Computed Effects of Side-Chain Replacements in a Minibinder Against an Hsp90 ATPase Activator-Like Domain

The target is the activator of Hsp90 ATPase homologue 1/2-like C-terminal domain-containing protein from Micrococcales, and the binder is a 73-residue minibinder.

Target sequence: MSENHVARATVRIPAPAETVWDTLVDPEATWMMGARVSSTYVVGVPITFHGEWEGKPFEDHGEILEVDRPRRLHYTHYSPLSGQPDTPENYHHLTFTFEEHDGSTEVTLEQDGNGSPEEAEHATANWEQVLAALRDAVAPDAEAGSPT
Starting binder sequence: MSAADRRRRIRRLLRLLRRARRRRRRRRGRSSSSSDAASAIIEEIRRALYREFGLSWPMIFHLLKKLAAEERQ

This is the structural model for those sequences.
């Protein structure tokens, strides 16, 4: 018996939605904290998250379910660290939405498949950090250099 | 759980992970069951970080770097 609690994180990025999208899907981008993300972003193809830990490779993976550039990206994600069988009911669903207003974009990430409100709170906190990294990759913060 | 409690508990696991990684490097040599045991401990801590806090490899690696930078102070 599983419960479904949705994590939801939001960031505003001072850039057009197409720019934010292209940064997010850029295979050279490091906004995922240095993980390599591989996909052709076509509905039905894999998305993989891979890297190396202590000289050993590891790989999380999923499937692209929706691509509506630059408004919406929906994919699934499974990690062997979950300890659950690699079957569809043990995947998280991730949905990015991009809403542009006056040259800025509000990016919302939703993750389902969390088994408790506490788990969803942790996922929200984690995604807030990832979205902040995306914002910095798109539009590096220069406010520290602004004169008063 | 408060943000401060979450941060403290995550940092405790990260320090355990760092200690286990250092121990594995010191015992690294020609293959042995003790090398496998150290790797098993590292994986158990990684699983705990993921299952308890939702932290996957990219975030764990980022936080380990951040912890190391803070402790050079």

The binding surface on the target combines several elements. Two loops supply Trp31 to Ala35 and Gly51 to Lys56, a short stretch around Ser79, Leu81 and Ser82 forms one edge, and a helix presents His122, Asn126, Gln129 and Val130. The surface is mostly greasy and aromatic, with acidic residues at Glu54, Glu59 and Asp60. In the starting model, binder helix 1 places arginines near target Glu54, helix 2 sets Tyr50 and Arg51 against the Leu81 edge, and helix 3 lies near target Met33, Trp53 and Gln129. All structures and binding effects described here are model predictions, not experimental findings.

The starting design is the first baseline. Each variant is compared with the baseline of the moment and replaces it only if it scores above it.

1. This variant combines two replacements, phenylalanine 53 to threonine and serine 56 to threonine. In the baseline, Phe53 on helix 2 packs against target His122, and its backbone hydrogen-bonds to Asn126; Ser56, in the following loop, only grazes Asp60. The pair is predicted to be strongly deleterious, and the baseline stays. The model finds no reliable placement for either threonine. Losing the large aromatic ring beside His122 may contribute, but the two replacements cannot be separated here.

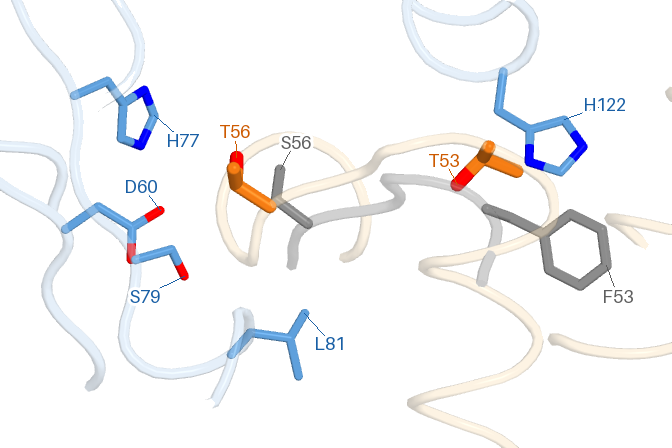
Close-up of phenylalanine 53 to threonine and serine 56 to threonine, with the old side chains gray, the new ones orange and target residues Asp60, His77, Ser79, Leu81 and His122 blue. Dashes in these pictures mark polar contacts in a single prediction; some don't hold up in repeat predictions, and the text doesn't count them.

2. Arginine 51 to tyrosine is the next replacement, on helix 2. The arginine side chain hydrogen-bonds to the target backbone at Leu81 and Ser82. The variant scores far below the baseline, which is kept. Tyr51 has no dependable modelled position, so its contacts cannot be read. A likely reason is that tyrosine, though polar, lacks the long, charged group that arginine offers to this backbone.

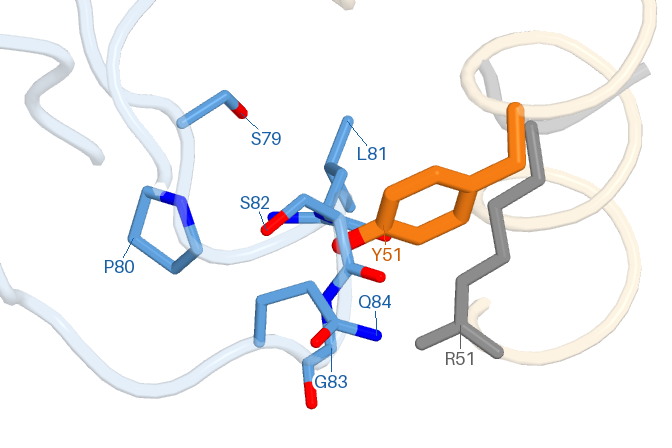
Close-up of arginine 51 to tyrosine, the variant laid onto the earlier design's pose, with target residues Ser79 to Gln84.

3. Two replacements come together: arginine 24 to leucine and leucine 55 to methionine. Arg24, on helix 1, forms a salt bridge with target Glu54 and hydrogen-bonds to its backbone, while sitting near the like-charged Lys56. Leu55, in the loop after helix 2, packs against Asn126. The predicted effect is negative, and the baseline is unchanged. Leu24 and Met55 each keep only slight contact with Glu54 and Asn126, and binder Met1 no longer packs on His122. Leucine cannot pair with an acidic residue, which may matter, but the share of each replacement is unknown.

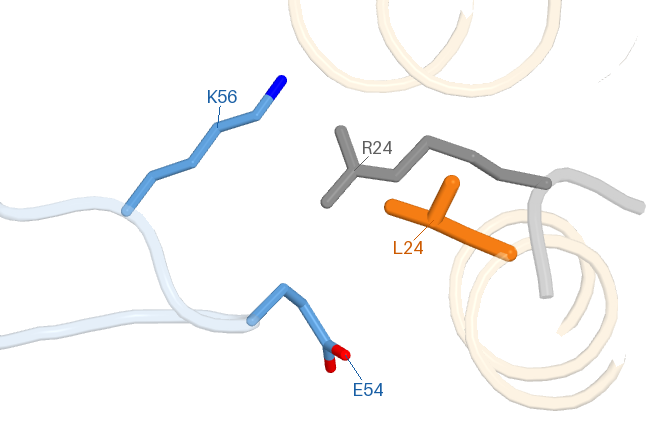
Close-up of arginine 24 to leucine, with target residues Glu54 and Lys56.

4. Arginine 21 to valine is paired with leucine 63 to lysine. Arg21, on helix 1, packs against target Trp53 and Glu54 and forms a salt bridge with Glu54; Leu63, on helix 3, makes only slight contact with Gln129. The pair is predicted to be neutral, so the baseline remains. Val21 still packs on Trp53 and Glu54 without the salt bridge, while Lys63 gains a hydrogen bond to Gln129. The lost and gained polar contacts may offset each other, though the pairing leaves this open.

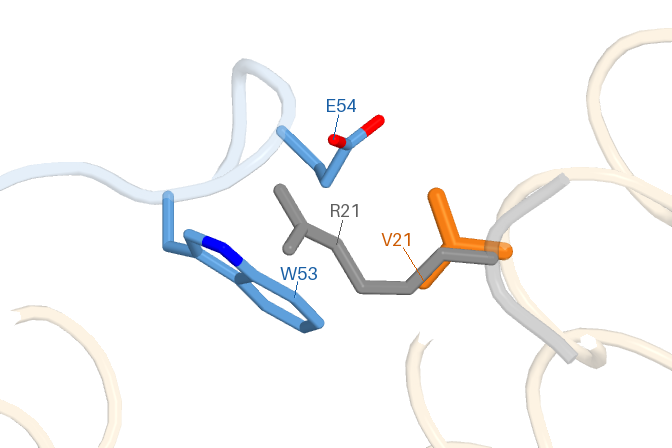
Close-up of arginine 21 to valine, with target residues Trp53 and Glu54.

5. Arginine 24 is replaced again, this time by threonine and alone. The baseline still has the Arg24 salt bridge and hydrogen bond at Glu54. Predicted binding is essentially unchanged, and the variant is not carried forward. Thr24 makes no lasting contact with the target, while binder Ser39 gains a hydrogen bond to Lys56. Losing the Arg24 contacts therefore does not by itself explain the drop seen with leucine 24 and methionine 55; nearby arginines may cover part of the charge pairing.

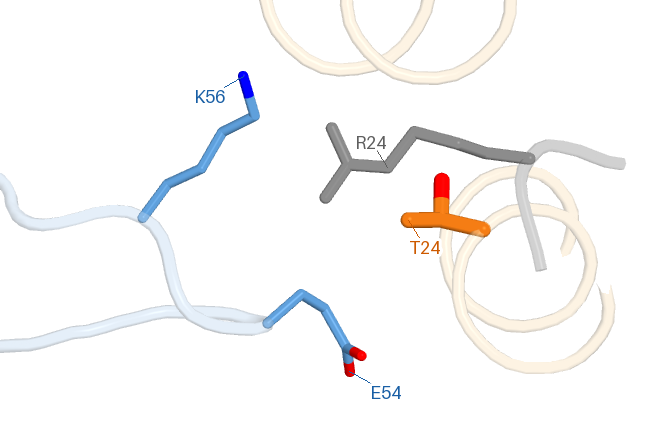
Close-up of arginine 24 to threonine, with target residues Glu54 and Lys56.

6. On helix 3, methionine 59 to serine is combined with isoleucine 60 to serine. Met59 packs against target Met33 and Gln129, while Ile60 has only marginal contact with Trp53. The variant is predicted to diminish binding, and the baseline stands. Neither serine is placed with confidence. Swapping two greasy side chains for small polar ones probably weakens the packing of this helix, but the contribution of each is unresolved.

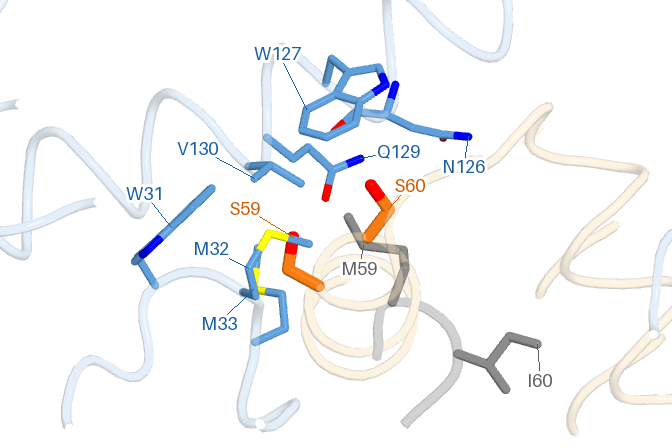
Close-up of methionine 59 to serine and isoleucine 60 to serine, the variant laid onto the earlier design's pose, with target residues Trp31, Met32, Met33, Asn126, Trp127, Gln129 and Val130.

7. Arginine 51 to isoleucine tests the same helix 2 position with a greasy side chain. The arginine's hydrogen bonds to the backbone of target Leu81 and Ser82 are again what is at stake. The isoleucine variant scores below the baseline, which does not change. No trustworthy pose emerges for Ile51. Its side chain cannot hydrogen-bond, which fits the result; like tyrosine, it also lacks arginine's charge.

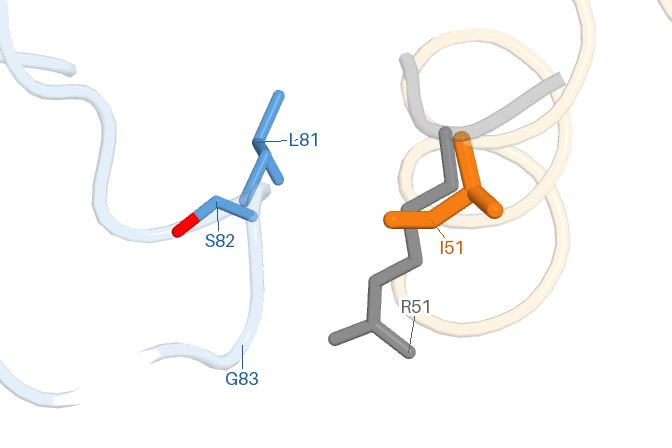
Close-up of arginine 51 to isoleucine, with target residues Leu81, Ser82 and Gly83.

8. Tyrosine 50 to tryptophan enlarges an aromatic side chain on helix 2. Tyr50 packs against target Ser79, Leu81 and Ser82. The replacement is predicted to be heavily deleterious, and the baseline is retained. The position of Trp50 is too uncertain to describe. The bulkier ring system may not fit where tyrosine does, although no contacts are available to confirm this.

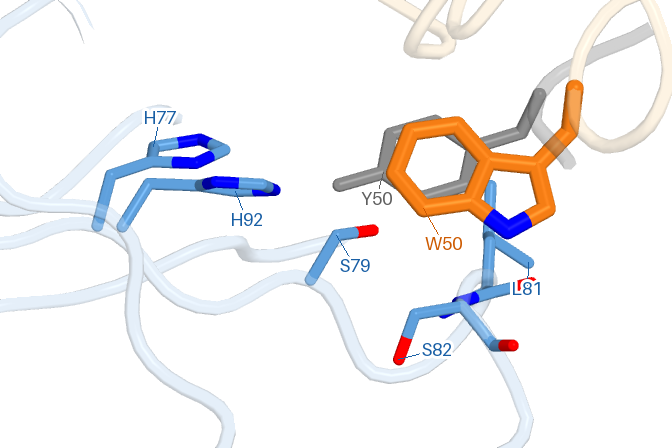
Close-up of tyrosine 50 to tryptophan, with target residues His77, Ser79, Leu81, Ser82 and His92.

9. Leucine 63 to phenylalanine places an aromatic ring on helix 3, where the leucine only lightly meets target Gln129. The predicted effect is positive, and this variant becomes the baseline. Phe63 now packs against Gln129, and binder Arg46 gains a salt bridge with Glu59. The larger side chain probably covers more of the target's surface than leucine does.

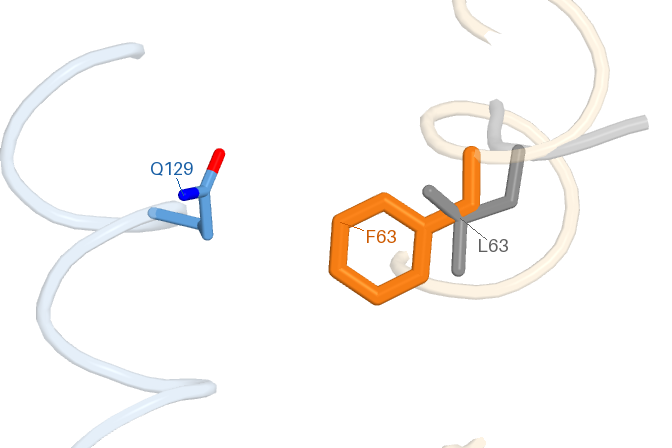
Close-up of leucine 63 to phenylalanine, with target residue Gln129.

10. Histidine 62 to phenylalanine changes the neighboring residue on helix 3. His62 packs against target Met33. The replacement is predicted to boost binding by a large margin, and the variant is the new baseline. Phe62 packs against Met32, Met33, Gln129, Val130 and Ala133, while binder Trp57 loses its packing on Trp53. A greasier ring suits this largely nonpolar patch, which plausibly outweighs the lost contact.

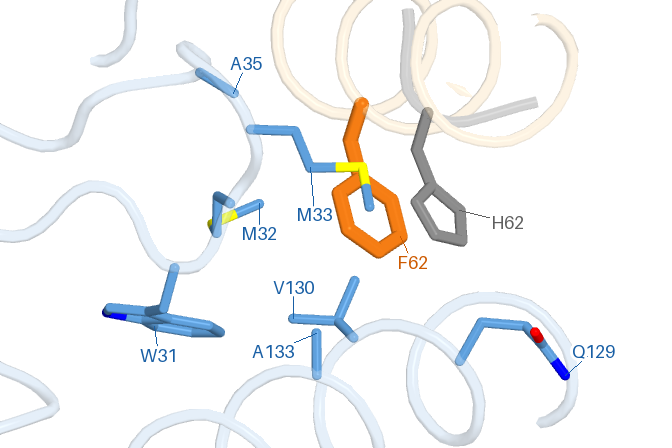
Close-up of histidine 62 to phenylalanine, with target residues Trp31, Met32, Met33, Ala35, Gln129, Val130 and Ala133.

11. Tyrosine 50 to histidine returns to helix 2, with a smaller and more polar ring. Tyr50 still packs on target Ser79, Leu81 and Ser82. The variant falls far below the baseline and is dropped. His50 has no confidently modelled placement. Since tryptophan fares badly here too, an aromatic ring alone does not seem sufficient; the size and character of tyrosine appear to matter.

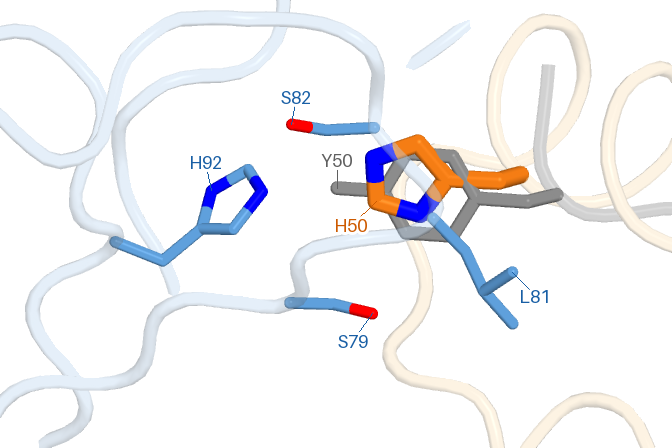
Close-up of tyrosine 50 to histidine, with target residues Ser79, Leu81, Ser82 and His92.

12. Tryptophan 57 to alanine and phenylalanine 61 to histidine are made together on helix 3. In the current baseline, Trp57 has only faint contact with target Gly51, Asp60 and Leu81, while Phe61 packs against Gly34, Ala35, Gly51 and Glu52. The pair scores above the baseline and is carried forward. Ala57 packs on Glu59, and its backbone hydrogen-bonds to Asp60. His61 keeps the packing of Phe61, and its side chain adds hydrogen bonds to the backbone of Met33 and Ala35. Met59 also gains packing on Val130. The added polar contacts likely help, but credit cannot be divided between the replacements.

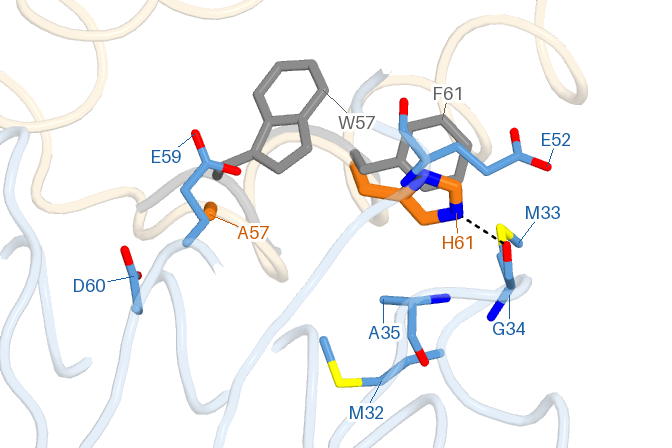
Close-up of phenylalanine 61 to histidine and tryptophan 57 to alanine, with target residues Met32, Met33, Gly34, Ala35, Glu52, Glu59 and Asp60.

13. Tyrosine 50 to histidine is repeated, now in the updated baseline. The tyrosine's packing against target Ser79, Leu81 and Ser82 is unchanged. Again the replacement is predicted to be strongly deleterious, and the baseline holds. His50 still lacks a reliable pose. The changes on helix 3 do not make histidine acceptable, which suggests that the need for tyrosine is local.

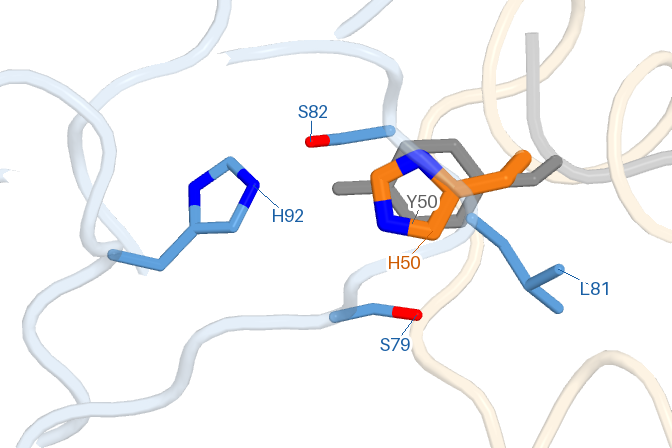
Close-up of tyrosine 50 to histidine in the updated baseline, with target residues Ser79, Leu81, Ser82 and His92.

14. Glutamate 52 to leucine, on helix 2, is combined with alanine 69 to arginine, near the end of helix 3. Glu52 hydrogen-bonds to target His122 through its backbone; Ala69 has no steady contact. Predicted binding drops sharply, and the baseline stays in place. Leu52 keeps the backbone bond, and Arg69 lightly meets Met33. Elsewhere, the Arg46 salt bridge with Glu59, the Gly54 backbone bond to Asn126 and the Ala57 packing on Glu59 disappear, while Arg21 regains its salt bridge with Glu54 and His61 packs on Phe58. These losses are consistent with the drop, but do not show which replacement causes them.

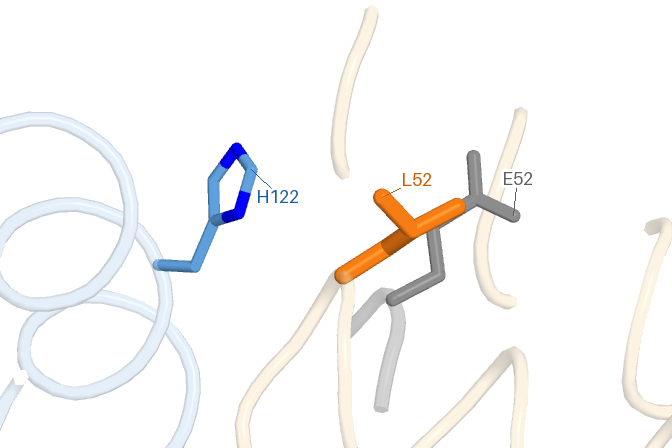
Close-up of glutamate 52 to leucine, with target residue His122.

15. Methionine 59 to glutamine exchanges a greasy side chain for a polar one of similar length. Met59 now packs against target Asn126, Trp127 and Val130. The variant is predicted to be neutral and does not displace the baseline. Gln59 touches the same three residues and Met32, but only lightly, and Arg46 no longer sits close to the like-charged Lys56. That relief may compensate for the weaker packing.

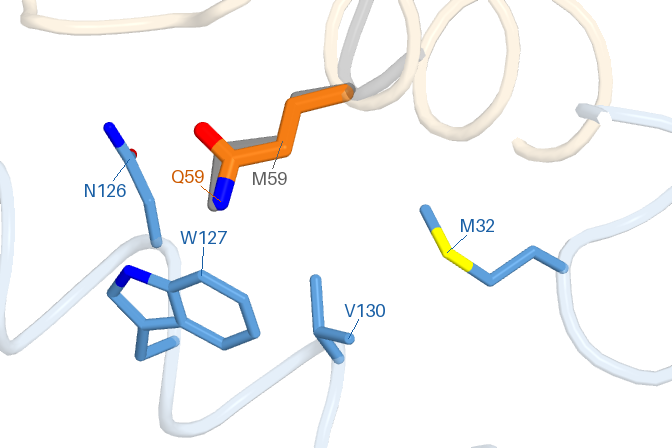
Close-up of methionine 59 to glutamine, with target residues Met32, Asn126, Trp127 and Val130.

16. Alanine 69 to arginine is now made alone. The alanine has no steady contact with the target. The predicted score hardly moves, and the baseline is kept. Arg69 makes only light contact with Met33, which fits a small effect. Because this replacement is harmless alone, the earlier sharp drop points to leucine 52, or to the two acting together.

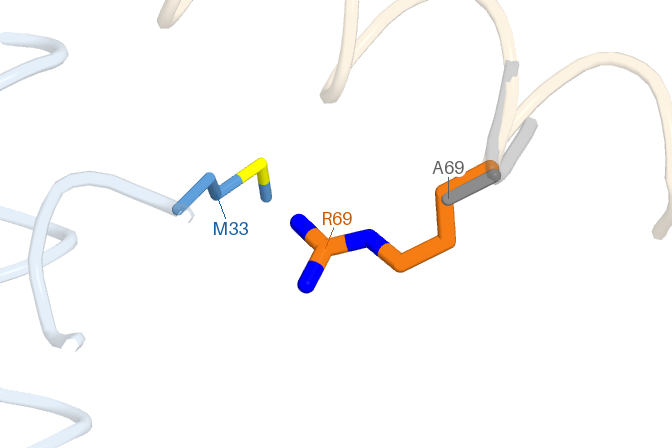
Close-up of alanine 69 to arginine, with target residue Met33.

17. Phenylalanine 53 to serine revisits helix 2. Phe53 packs on target His122, and its backbone hydrogen-bonds to Asn126. The variant scores far below the baseline, which remains. Ser53 keeps the backbone bond but loses the packing, and the whole pose shifts. Arg6 loses its hydrogen bonds to Asn126 and the His122 backbone, and the Arg24 salt bridge with Glu54 goes; Arg21 pairs with Glu54 instead, Ile45 packs on Trp53 and Tyr50 hydrogen-bonds to His92. Serine is probably too small and polar to replace the ring against His122.

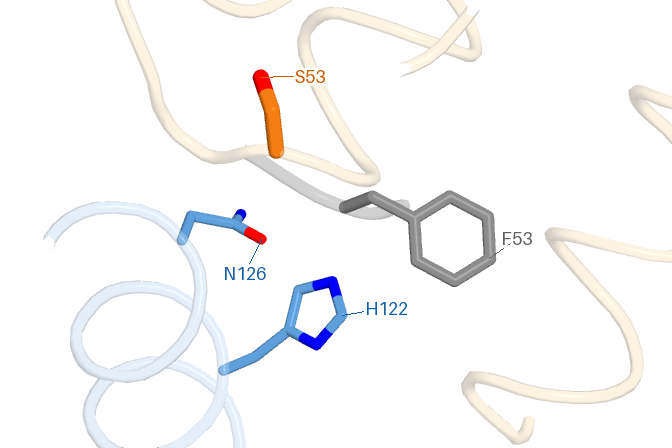
Close-up of phenylalanine 53 to serine, with target residues His122 and Asn126.

The best design overall is the variant from paragraph 12. It carries alanine 57, histidine 61, phenylalanine 62 and phenylalanine 63, and is predicted to bind far better than the starting design.

Final binder sequence: MSAADRRRRIRRLLRLLRRARRRRRRRRGRSSSSSDAASAIIEEIRRALYREFGLSAPMIHFFLKKLAAEERQ

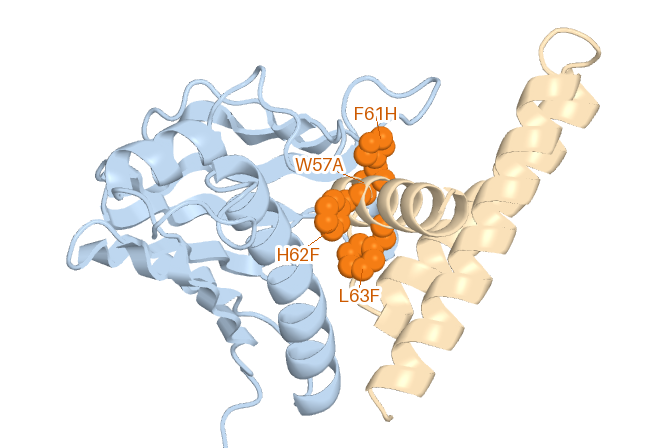
The whole final complex, with the target pale blue, the binder pale orange and the side chains that differ from the start shown as orange spheres.

Taken together, the predictions favor a binder that meets this target with greasy and aromatic packing, framed by well-placed polar contacts. On helix 3, position 62 favors phenylalanine against the patch formed by target Met32, Met33, Val130 and Ala133, and position 63 favors phenylalanine beside Gln129. Alanine 57 with histidine 61 is favorable as a pair, though neither is tested alone. Position 59 tolerates methionine or glutamine; serine there is tested only alongside serine 60, and that pair is unfavorable.

Helix 2 is far less forgiving. Position 50 calls for tyrosine against target Ser79, Leu81 and Ser82, since both tryptophan and histidine are predicted to be costly. Position 51 calls for arginine, whose side chain reaches the backbone of Leu81 and Ser82. Position 53 calls for a large aromatic ring against His122: serine alone fails badly, and so does threonine when paired with threonine 56. Glutamate 52 is best left alone, although the evidence against leucine there comes from a combined variant.

Around target Glu54, positive charge is a reasonable choice, but no single arginine looks essential: threonine 24 is neutral, as is valine 21 alongside lysine 63. The changes to avoid are small or polar side chains in place of the ring at 53, and any of the tested substitutions at 50 and 51.